Substitutions in a minibinder against a Bhargavaea PH domain-containing protein

Our target is a PH domain-containing protein from Bhargavaea: MTGWEQAMAIIRYIRTERSIRRLQQRAEDVECELILTENAVISSEREFPLAKVWDMSSRAATSRCWFLYLHTDEGVFAFRTEEQPEGFIGIYKSMKK

We start from this 69-residue minibinder: MSALERAVEKFFEMHDQMFDIVEKSKDKETALRKVDEVAQKYEKEVPGDSHRNLLQSMVDLIEYVFDNN

Co-folded model of the target and the binder:
């Protein structure tokens, strides 16, 4: 394979980095990428093999952000996005037929 | 019926309670305290660190919602 065929979809999500001491610190938002490949969903912090991802779903949190959920053998992982996740989920579901 | 299915169900119970808190709380400090309490309630109901991972995501949402001034 000579291209980036393994990167089937990318969605950005926001992670807030903070030094937390009883909610006294300001936080910085960090944009991260969730990458769907033929074999895995890859986040900034870990890789989720597709064999362990049973489903993917989403929920609107506000008018401008959503949660995307990975349903995995190790639990559900939530990612806050500022883009509608339905396109990303649709590609995932087409791969898991 | 399965342990995995039950774990997913418990996760979304936890998440629904946290969403309700965010929608109903009128200040950031109250929302943050209450979602922490929910995460503690579900610590043994969900696998691994799922309660902490969700708590962090909900804290991020609360900061976004309440710090938009």
């Amino acid at each position: 394979m000579t291209g980036w065929e393994q990167a089937m979809a990318i969605i950005r999500y926001i992670r807030t980095e903070r030094s937390i001491r009883r909610l006294q610190q300001r936080a910085e938002d960090v944009e991260c990428e969730l990458i769907l490949t033929e074999n895995a969903v890859i986040s900034s912090e870990r890789e989720f093999p597709l064999a362990k991802v049973w489903d993917m779903s989403s929920r609107a949190a506000t008018s401008r952000c959503w949660f995307l959920y990975l349903h995995t053998d190790e639990g559900v992982f939530a990612f806050r996005t500022e883009e509608q996740p339905e396109g990303f989920i649709g590609i995932y579901k087409s791969m898991k037929k | 019926m399965s342990a995995l299915e039950r774990a997913v169900e418990k996760f979304f119970e936890m998440h629904d309670q946290m969403f309700d808190i965010v929608e109903k709380s009128k200040d950031k400090e109250t929302a943050l305290r209450k979602v922490d309490e929910v995460a503690q309630k579900y610590e043994k109901e969900v696998p691994g660190d799922s309660h902490r991972n969700l708590l962090q995501s909900m804290v991020d949402l609360i900061e976004y919602v309440f710090d938009n001034n």

Every structure and every verdict on binding here comes from prediction, and none from measurement.

The first trial is p.Ser57Thr, in the binder's third helix. All told, this variant is predicted to bind more strongly than the start, and it becomes our incumbent, the design on which we build. Serine rests against target Phe67. Threonine also reaches target Ala78, Phe79 and Arg80, and hydrogen-bonds to Arg15 and the Ala78 backbone. Its extra methyl group probably improves the fit while preserving a hydroxyl.

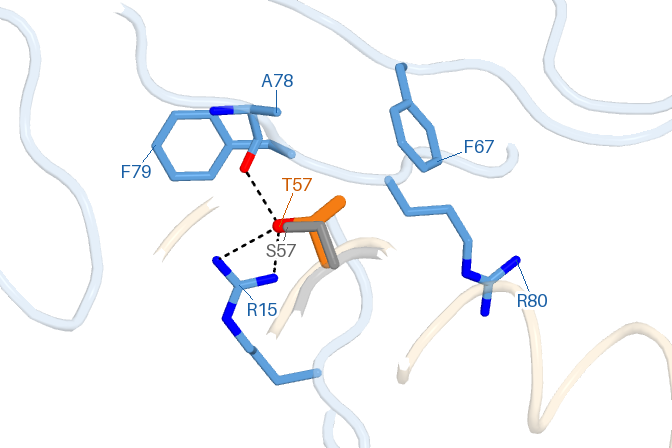
Here is p.Ser57Thr, old side chain gray and new orange, with target Arg15, Phe67, Ala78, Phe79 and Arg80 in blue. Dashes in these pictures mark polar contacts in a single prediction; the text goes by what most predictions agree on, which may be fewer bonds.

Carrying p.Asp60Leu, a turn further along, the binder is essentially unchanged in predicted binding, so the incumbent stays. Aspartate forms a salt bridge with target Arg15 and a hydrogen bond to the Thr16 backbone. Leucine instead lies against target Ile14, Arg15 and Asp29, perhaps making up in packing what it loses in polar contacts.

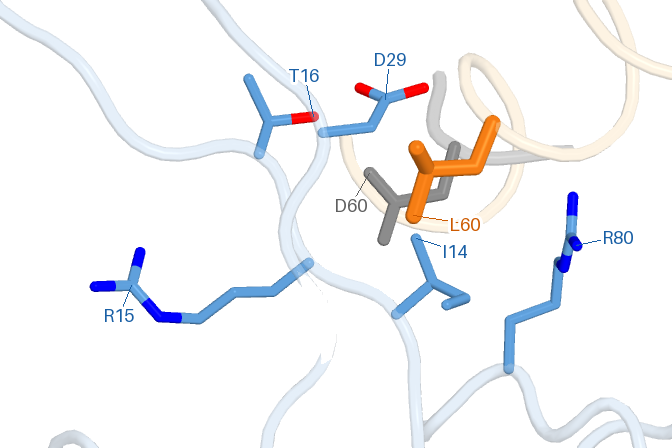
Substitution p.Asp60Leu, with target Ile14, Arg15, Thr16 and Asp29.

Relative to the incumbent, p.Val59Gln/p.Leu61Ser in the same helix gives a far poorer predicted binder. Position 59 only grazes target Arg18 either way. Binder Leu61, however, nestles against target Ala61, Phe67 and Arg80, and serine hardly reaches that patch. Lost hydrophobic packing is the likely cost, though we cannot separate the two substitutions.

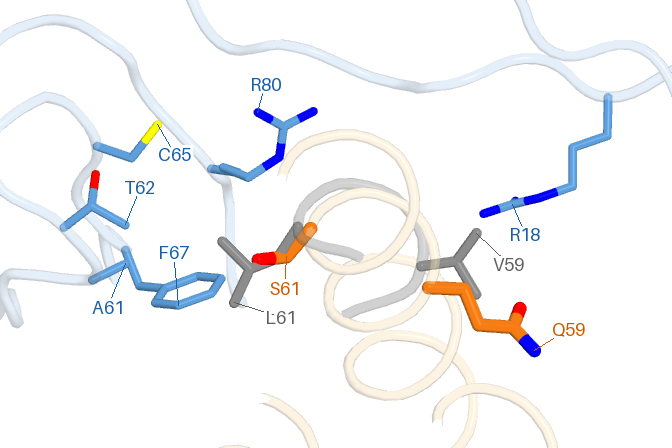
Substitutions p.Val59Gln/p.Leu61Ser, with target Arg18, Ala61, Phe67 and Arg80.

There is reason to expect that p.Leu32Tyr, in the second helix, makes binding neither stronger nor weaker. Leucine just brushes target Arg18, whereas the longer tyrosine settles against it. That contact apparently adds little, and we keep leucine.

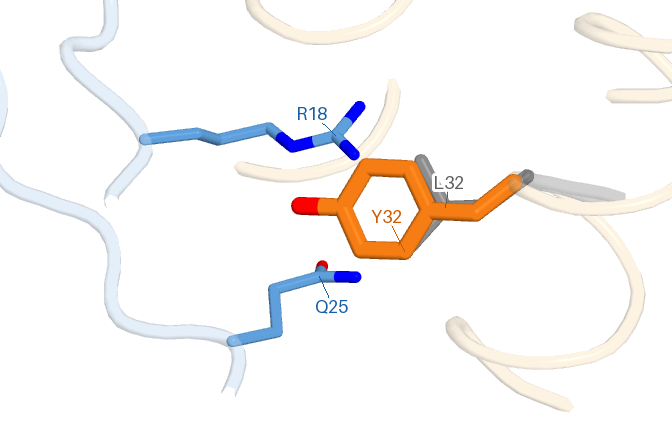
Substitution p.Leu32Tyr, with target Arg18 and Gln25.

Against the incumbent, the third-helix variant p.Asn53Glu loses on predicted affinity. Asparagine leans on target Phe77 and hydrogen-bonds to the Ala78 backbone. Glutamate trades both for a salt bridge with Arg46 in a target loop. A neutral amide fitted to the strand seems worth more than this charge pair.

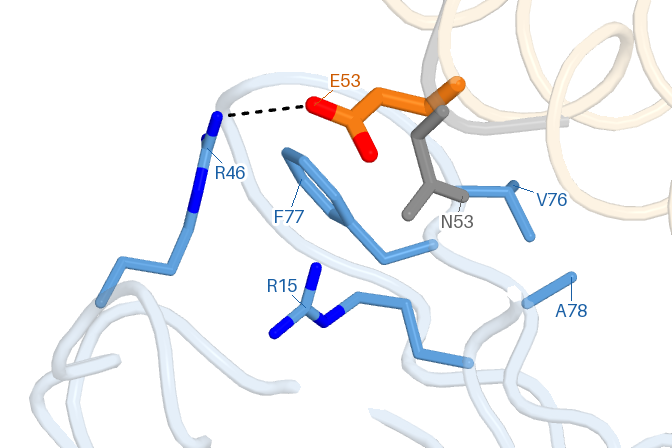
Substitution p.Asn53Glu, with target Arg46, Phe77 and Ala78.

Put simply, p.His15Tyr/p.Thr57Met is predicted to make the binder stick far less tightly. In the incumbent, His15 of the first helix touches target Arg59 and hydrogen-bonds to Tyr69, while binder Thr57 sits close against the target's strands. Both replacements are bulkier and might crowd the interface, but the variant cannot be placed reliably, so we have no new contacts to interpret.

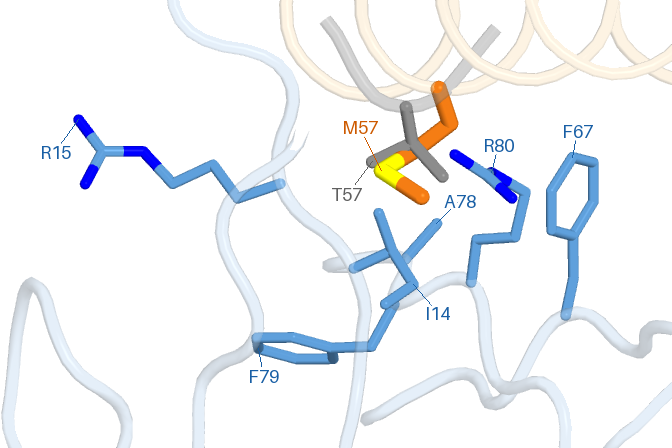
Substitution p.Thr57Met, with target Arg15, Phe67, Ala78 and Arg80.

Next comes p.Phe11Tyr, in the first helix. All told, it is computed to bind more weakly than the incumbent. Either ring lies on target Tyr69 and Val76, but binder Thr57 now loses its hydrogen bond to the target's Ala78 backbone. The added hydroxyl may be awkward to accommodate, nudging the binder out of position.

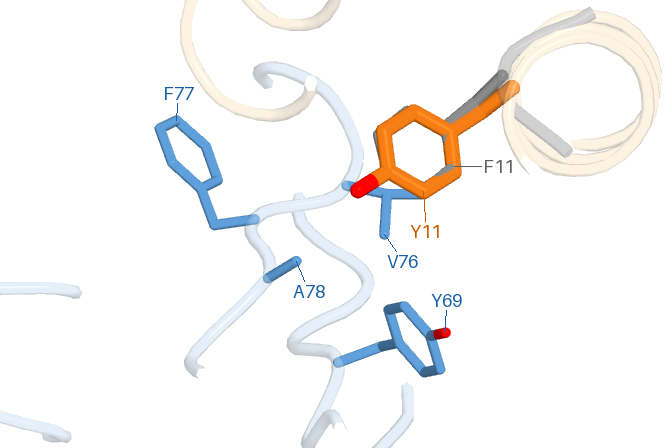
Substitution p.Phe11Tyr, with target Tyr69 and Val76.

Carrying p.Phe11Trp/p.Phe12Leu, the binder is impaired in predicted binding. Tryptophan keeps the contacts with target Tyr69 and Val76, but leucine gives up the hold that binder Phe12 has on target Tyr69 and His71. Target Arg59 also switches its salt bridge from binder Asp16 to Glu23. Extra bulk, a missing ring or both could be responsible.

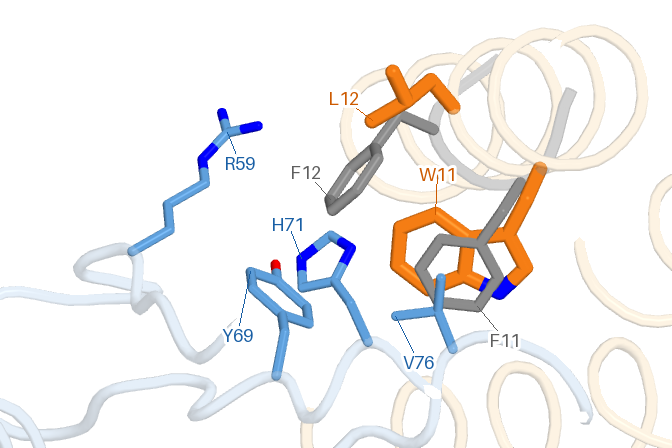
Substitutions p.Phe11Trp/p.Phe12Leu, with target Arg59, Tyr69, His71 and Val76.

Relative to the incumbent, p.Asp60Glu makes a poorer predicted binder. Glutamate still touches target Arg15 and bonds to the Thr16 backbone, but the Arg15 salt bridge goes, as does the bond from binder Asn53 to target Ala78. The charge is the same, so the extra length presumably fits less well in this setting.

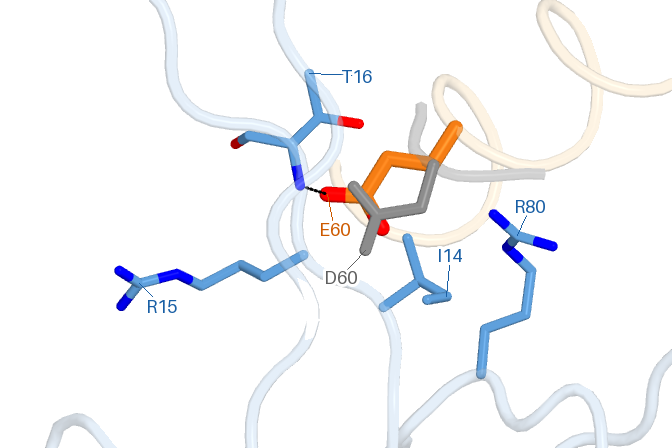
Substitution p.Asp60Glu, with target Arg15 and Thr16.

There is reason to expect that p.Leu4Asp/p.Leu61Val makes binding much weaker. Near the start of the first helix, aspartate still meets target Trp54, as leucine does, but brings a negative charge close to target Asp73. Valine at 61 keeps target Phe67 and loses Ala61 and Arg80. Repulsion and thinner packing may both contribute.

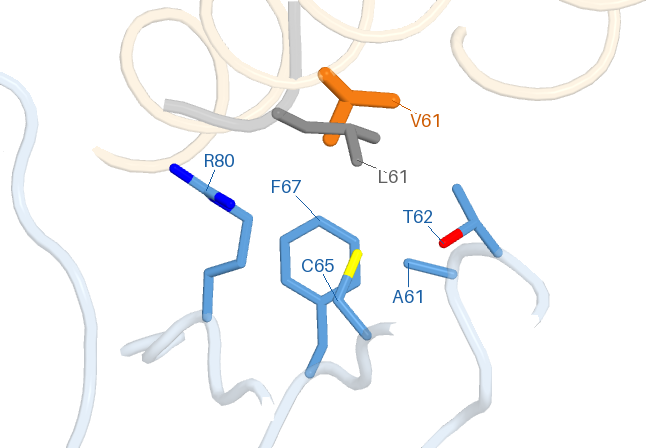
Substitution p.Leu61Val, with target Ala61, Phe67 and Arg80.

Against the incumbent, p.Phe11Trp on its own loses on predicted affinity. The larger ring adds target Ala78 to its contacts with Tyr69 and Val76, yet the binder's third helix gives up packing against target Phe79, Arg15 and Thr16. As with tyrosine, enlarging this side chain seems to disturb the fit elsewhere.

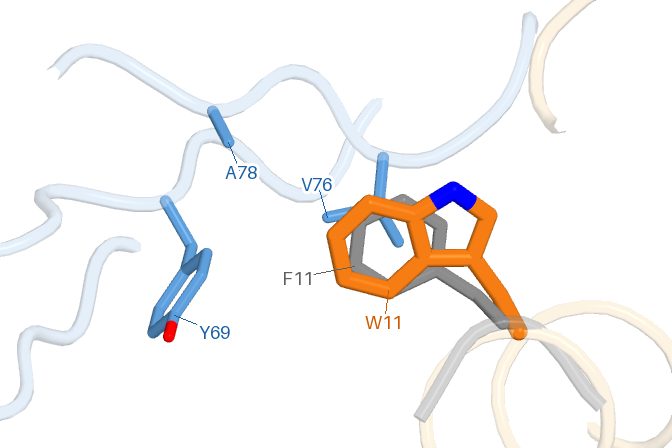
Substitution p.Phe11Trp, with target Tyr69, Val76 and Ala78.

Put simply, p.Leu61Met is expected to make the binder stick less tightly. Methionine retains target Phe67 and Arg80 but misses Ala61. Both side chains are hydrophobic, which suggests that this patch also cares about leucine's branched shape.

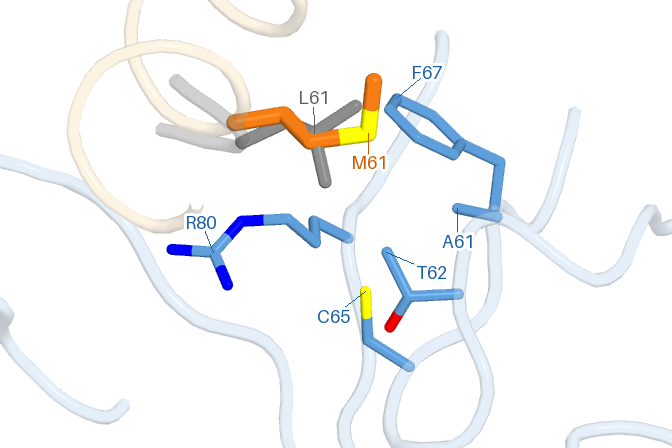
Substitution p.Leu61Met, with target Ala61, Phe67 and Arg80.

All told, the third-helix variant p.Thr57Tyr/p.Glu63Tyr is predicted to bind far more weakly than the incumbent. Tyrosine at 57 keeps threonine's packing partners but lacks its hydrogen bonds to target Arg15 and Ala78. At 63, a salt bridge with target Arg18 dwindles to a glancing touch, and contacts with Thr16 and Ala27 disappear. Either exchange of polar bonding for bulk could be costly.

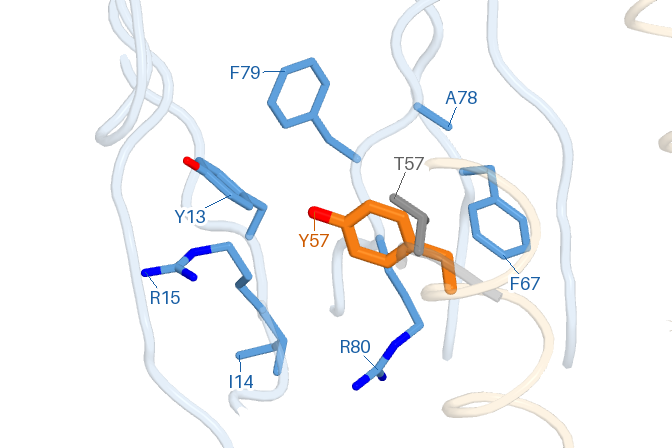
Substitution p.Thr57Tyr, with target Arg15, Phe67, Ala78 and Arg80.

Carrying p.Val8His/p.Ser50Glu, in the first and third helices, the binder is about unchanged in predicted binding. Histidine extends valine's contact with target Trp54 to His71, Gly75 and Val76. Glutamate keeps serine's contact with target Gly75, adds Phe77, and hydrogen-bonds to the Gly75 and Val76 backbone. These richer contacts do not explain the tie, and neither substitution is kept.

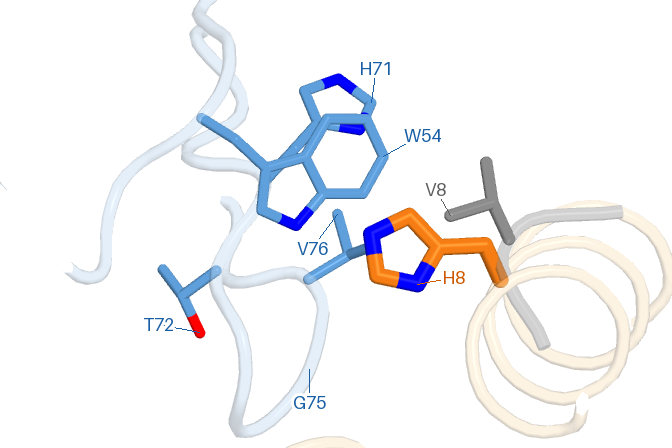
Substitution p.Val8His, with target Trp54, His71, Gly75 and Val76.

Relative to the incumbent, p.Leu4Met gives a poorer predicted binder. Both side chains rest on target Trp54, so the local contacts offer no clear reason. Further away, binder His15 parts from target Arg59 and binder Thr57 from target Phe79, possibly reflecting a shift in seating.

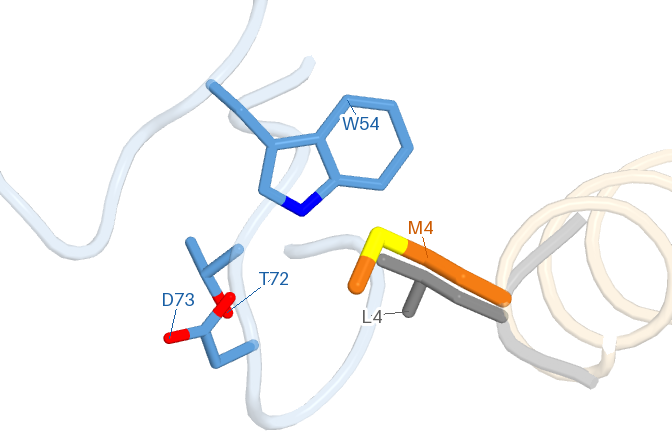
Substitution p.Leu4Met, with target Trp54, Thr72 and Asp73.

There is reason to expect that p.His15Asp makes binding much stronger, and it joins Thr57 in a new incumbent. Like histidine, aspartate touches and hydrogen-bonds to target Tyr69, but it turns a simple contact with target Arg59 into a salt bridge. Binder Phe12, Phe19 and Leu54 also pick up target Val76, Arg59 and Phe67, respectively. A small acid plausibly complements the arginine while letting its neighbors settle in.

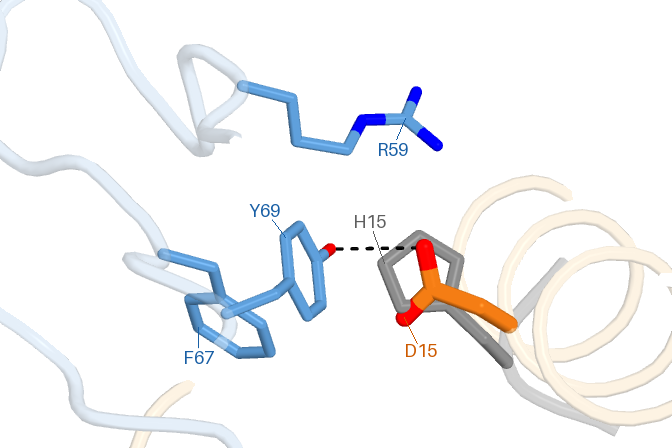
Substitution p.His15Asp, with target Arg59, Phe67 and Tyr69.

Against this incumbent, p.Phe11Val ties on predicted affinity and is not carried forward. Valine keeps target Val76 but loses Tyr69, and binder Asp15 loses its salt bridge. Meanwhile, binder Ser50 and Asn53 gain hydrogen bonds to the target's Val76 backbone, which may compensate.

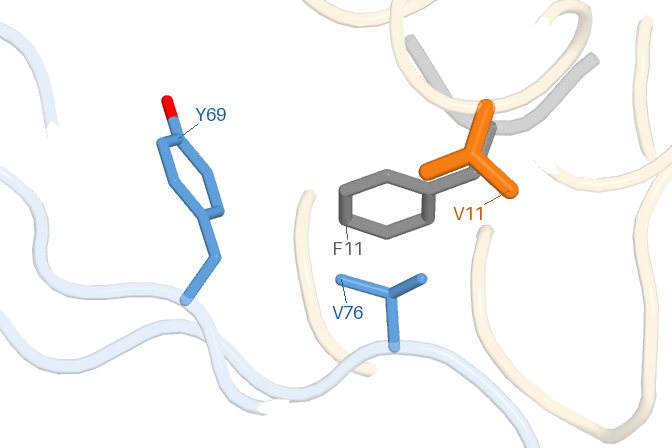
Substitution p.Phe11Val, with target Tyr69 and Val76.

Put simply, p.Phe11Leu/p.Asp60Glu is predicted to leave the binder sticking much as before, so the incumbent stands. Leucine also keeps target Val76 without Tyr69, while the salt bridge from position 60 moves from target Arg18 to Arg15. Glutamate's earlier penalty is not evident, but binder positions 11 and 15 both differ now, so we cannot say why.

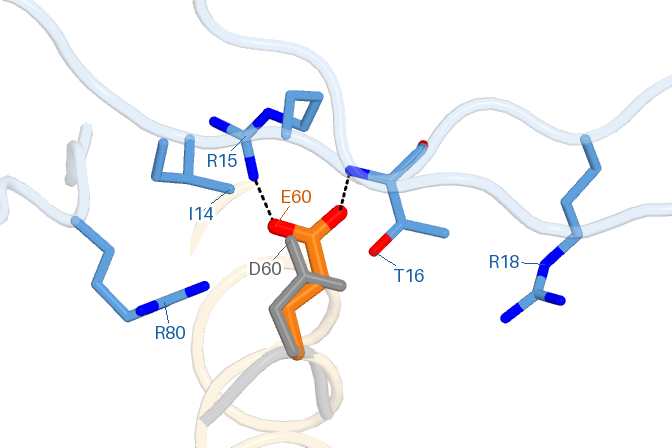
Substitution p.Asp60Glu, with target Arg15, Thr16 and Arg18.

All told, p.Val8Thr/p.Leu54Arg is predicted to bind more strongly than the incumbent, and both substitutions are kept. Threonine touches target Trp54 just as valine does. In the third helix, arginine preserves leucine's contact with target Phe67 and adds a hydrogen bond to Tyr69. Binder Asp49 gains a salt bridge with target Arg46, although binder Thr57 lets go of target Ala78. Arginine offers a tempting explanation, but neither substitution is tested alone.

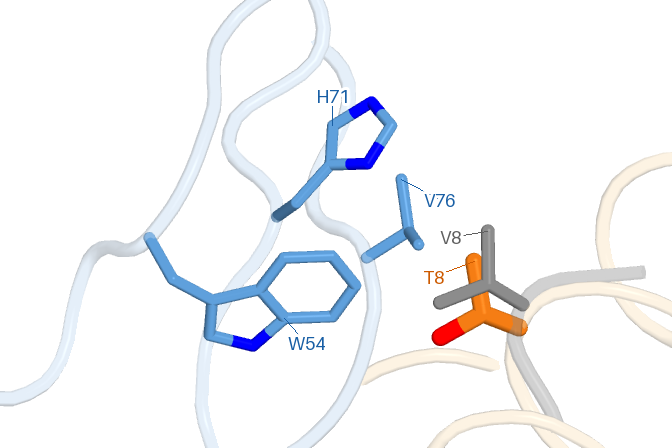
Substitution p.Val8Thr, with target Trp54, His71 and Val76.

The best design of the series therefore carries p.Val8Thr/p.His15Asp/p.Leu54Arg/p.Ser57Thr: MSALERATEKFFEMDDQMFDIVEKSKDKETALRKVDEVAQKYEKEVPGDSHRNRLQTMVDLIEYVFDNN

Its interface is modelled with confidence, and it is predicted to bind far better than the start.

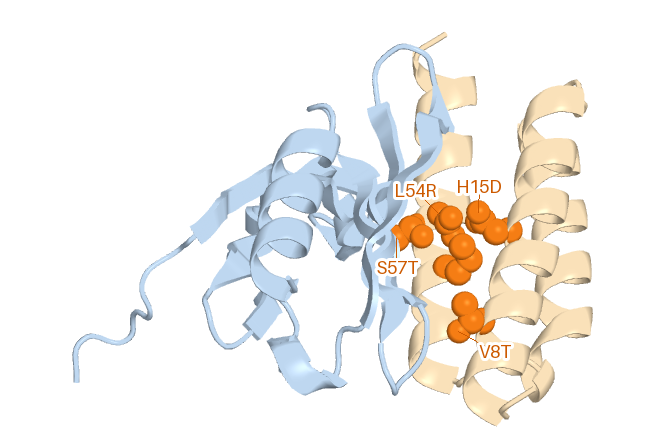
The whole final complex, target pale blue and binder pale orange, with side chains that differ from the start as orange spheres.

So what does this target want? The predictions favor two helices laid across its strands, covering target Phe67, Tyr69 and Val76. On the binder's first helix, they favor aspartate at 15, the clearest single gain, which joins Asp16 in pairing with target Arg59. Binder Phe12 and Phe19 provide aromatic packing, and Leu4 and Thr8 cover target Trp54. Binder position 11 accepts phenylalanine or, with Asp15 present, a smaller hydrophobic residue.

On the binder's third helix, the predictions favor asparagine at 53 to bond with the target's backbone, compact threonine at 57, and leucine at 61 against target Ala61 and Phe67. Arginine at 54 is favored in company with threonine at 8. Acids at 49, 60 and 63 meet target Arg46 and Arg18, though leucine is tolerated at 60.

The predictions argue against larger rings at binder position 11, glutamate at 53, and methionine at 4 or 61, while glutamate at 60 depends on context. On the less certain evidence of paired substitutions, they also discourage bulk at 57, short side chains at 61, and an acid at 4 beside target Asp73.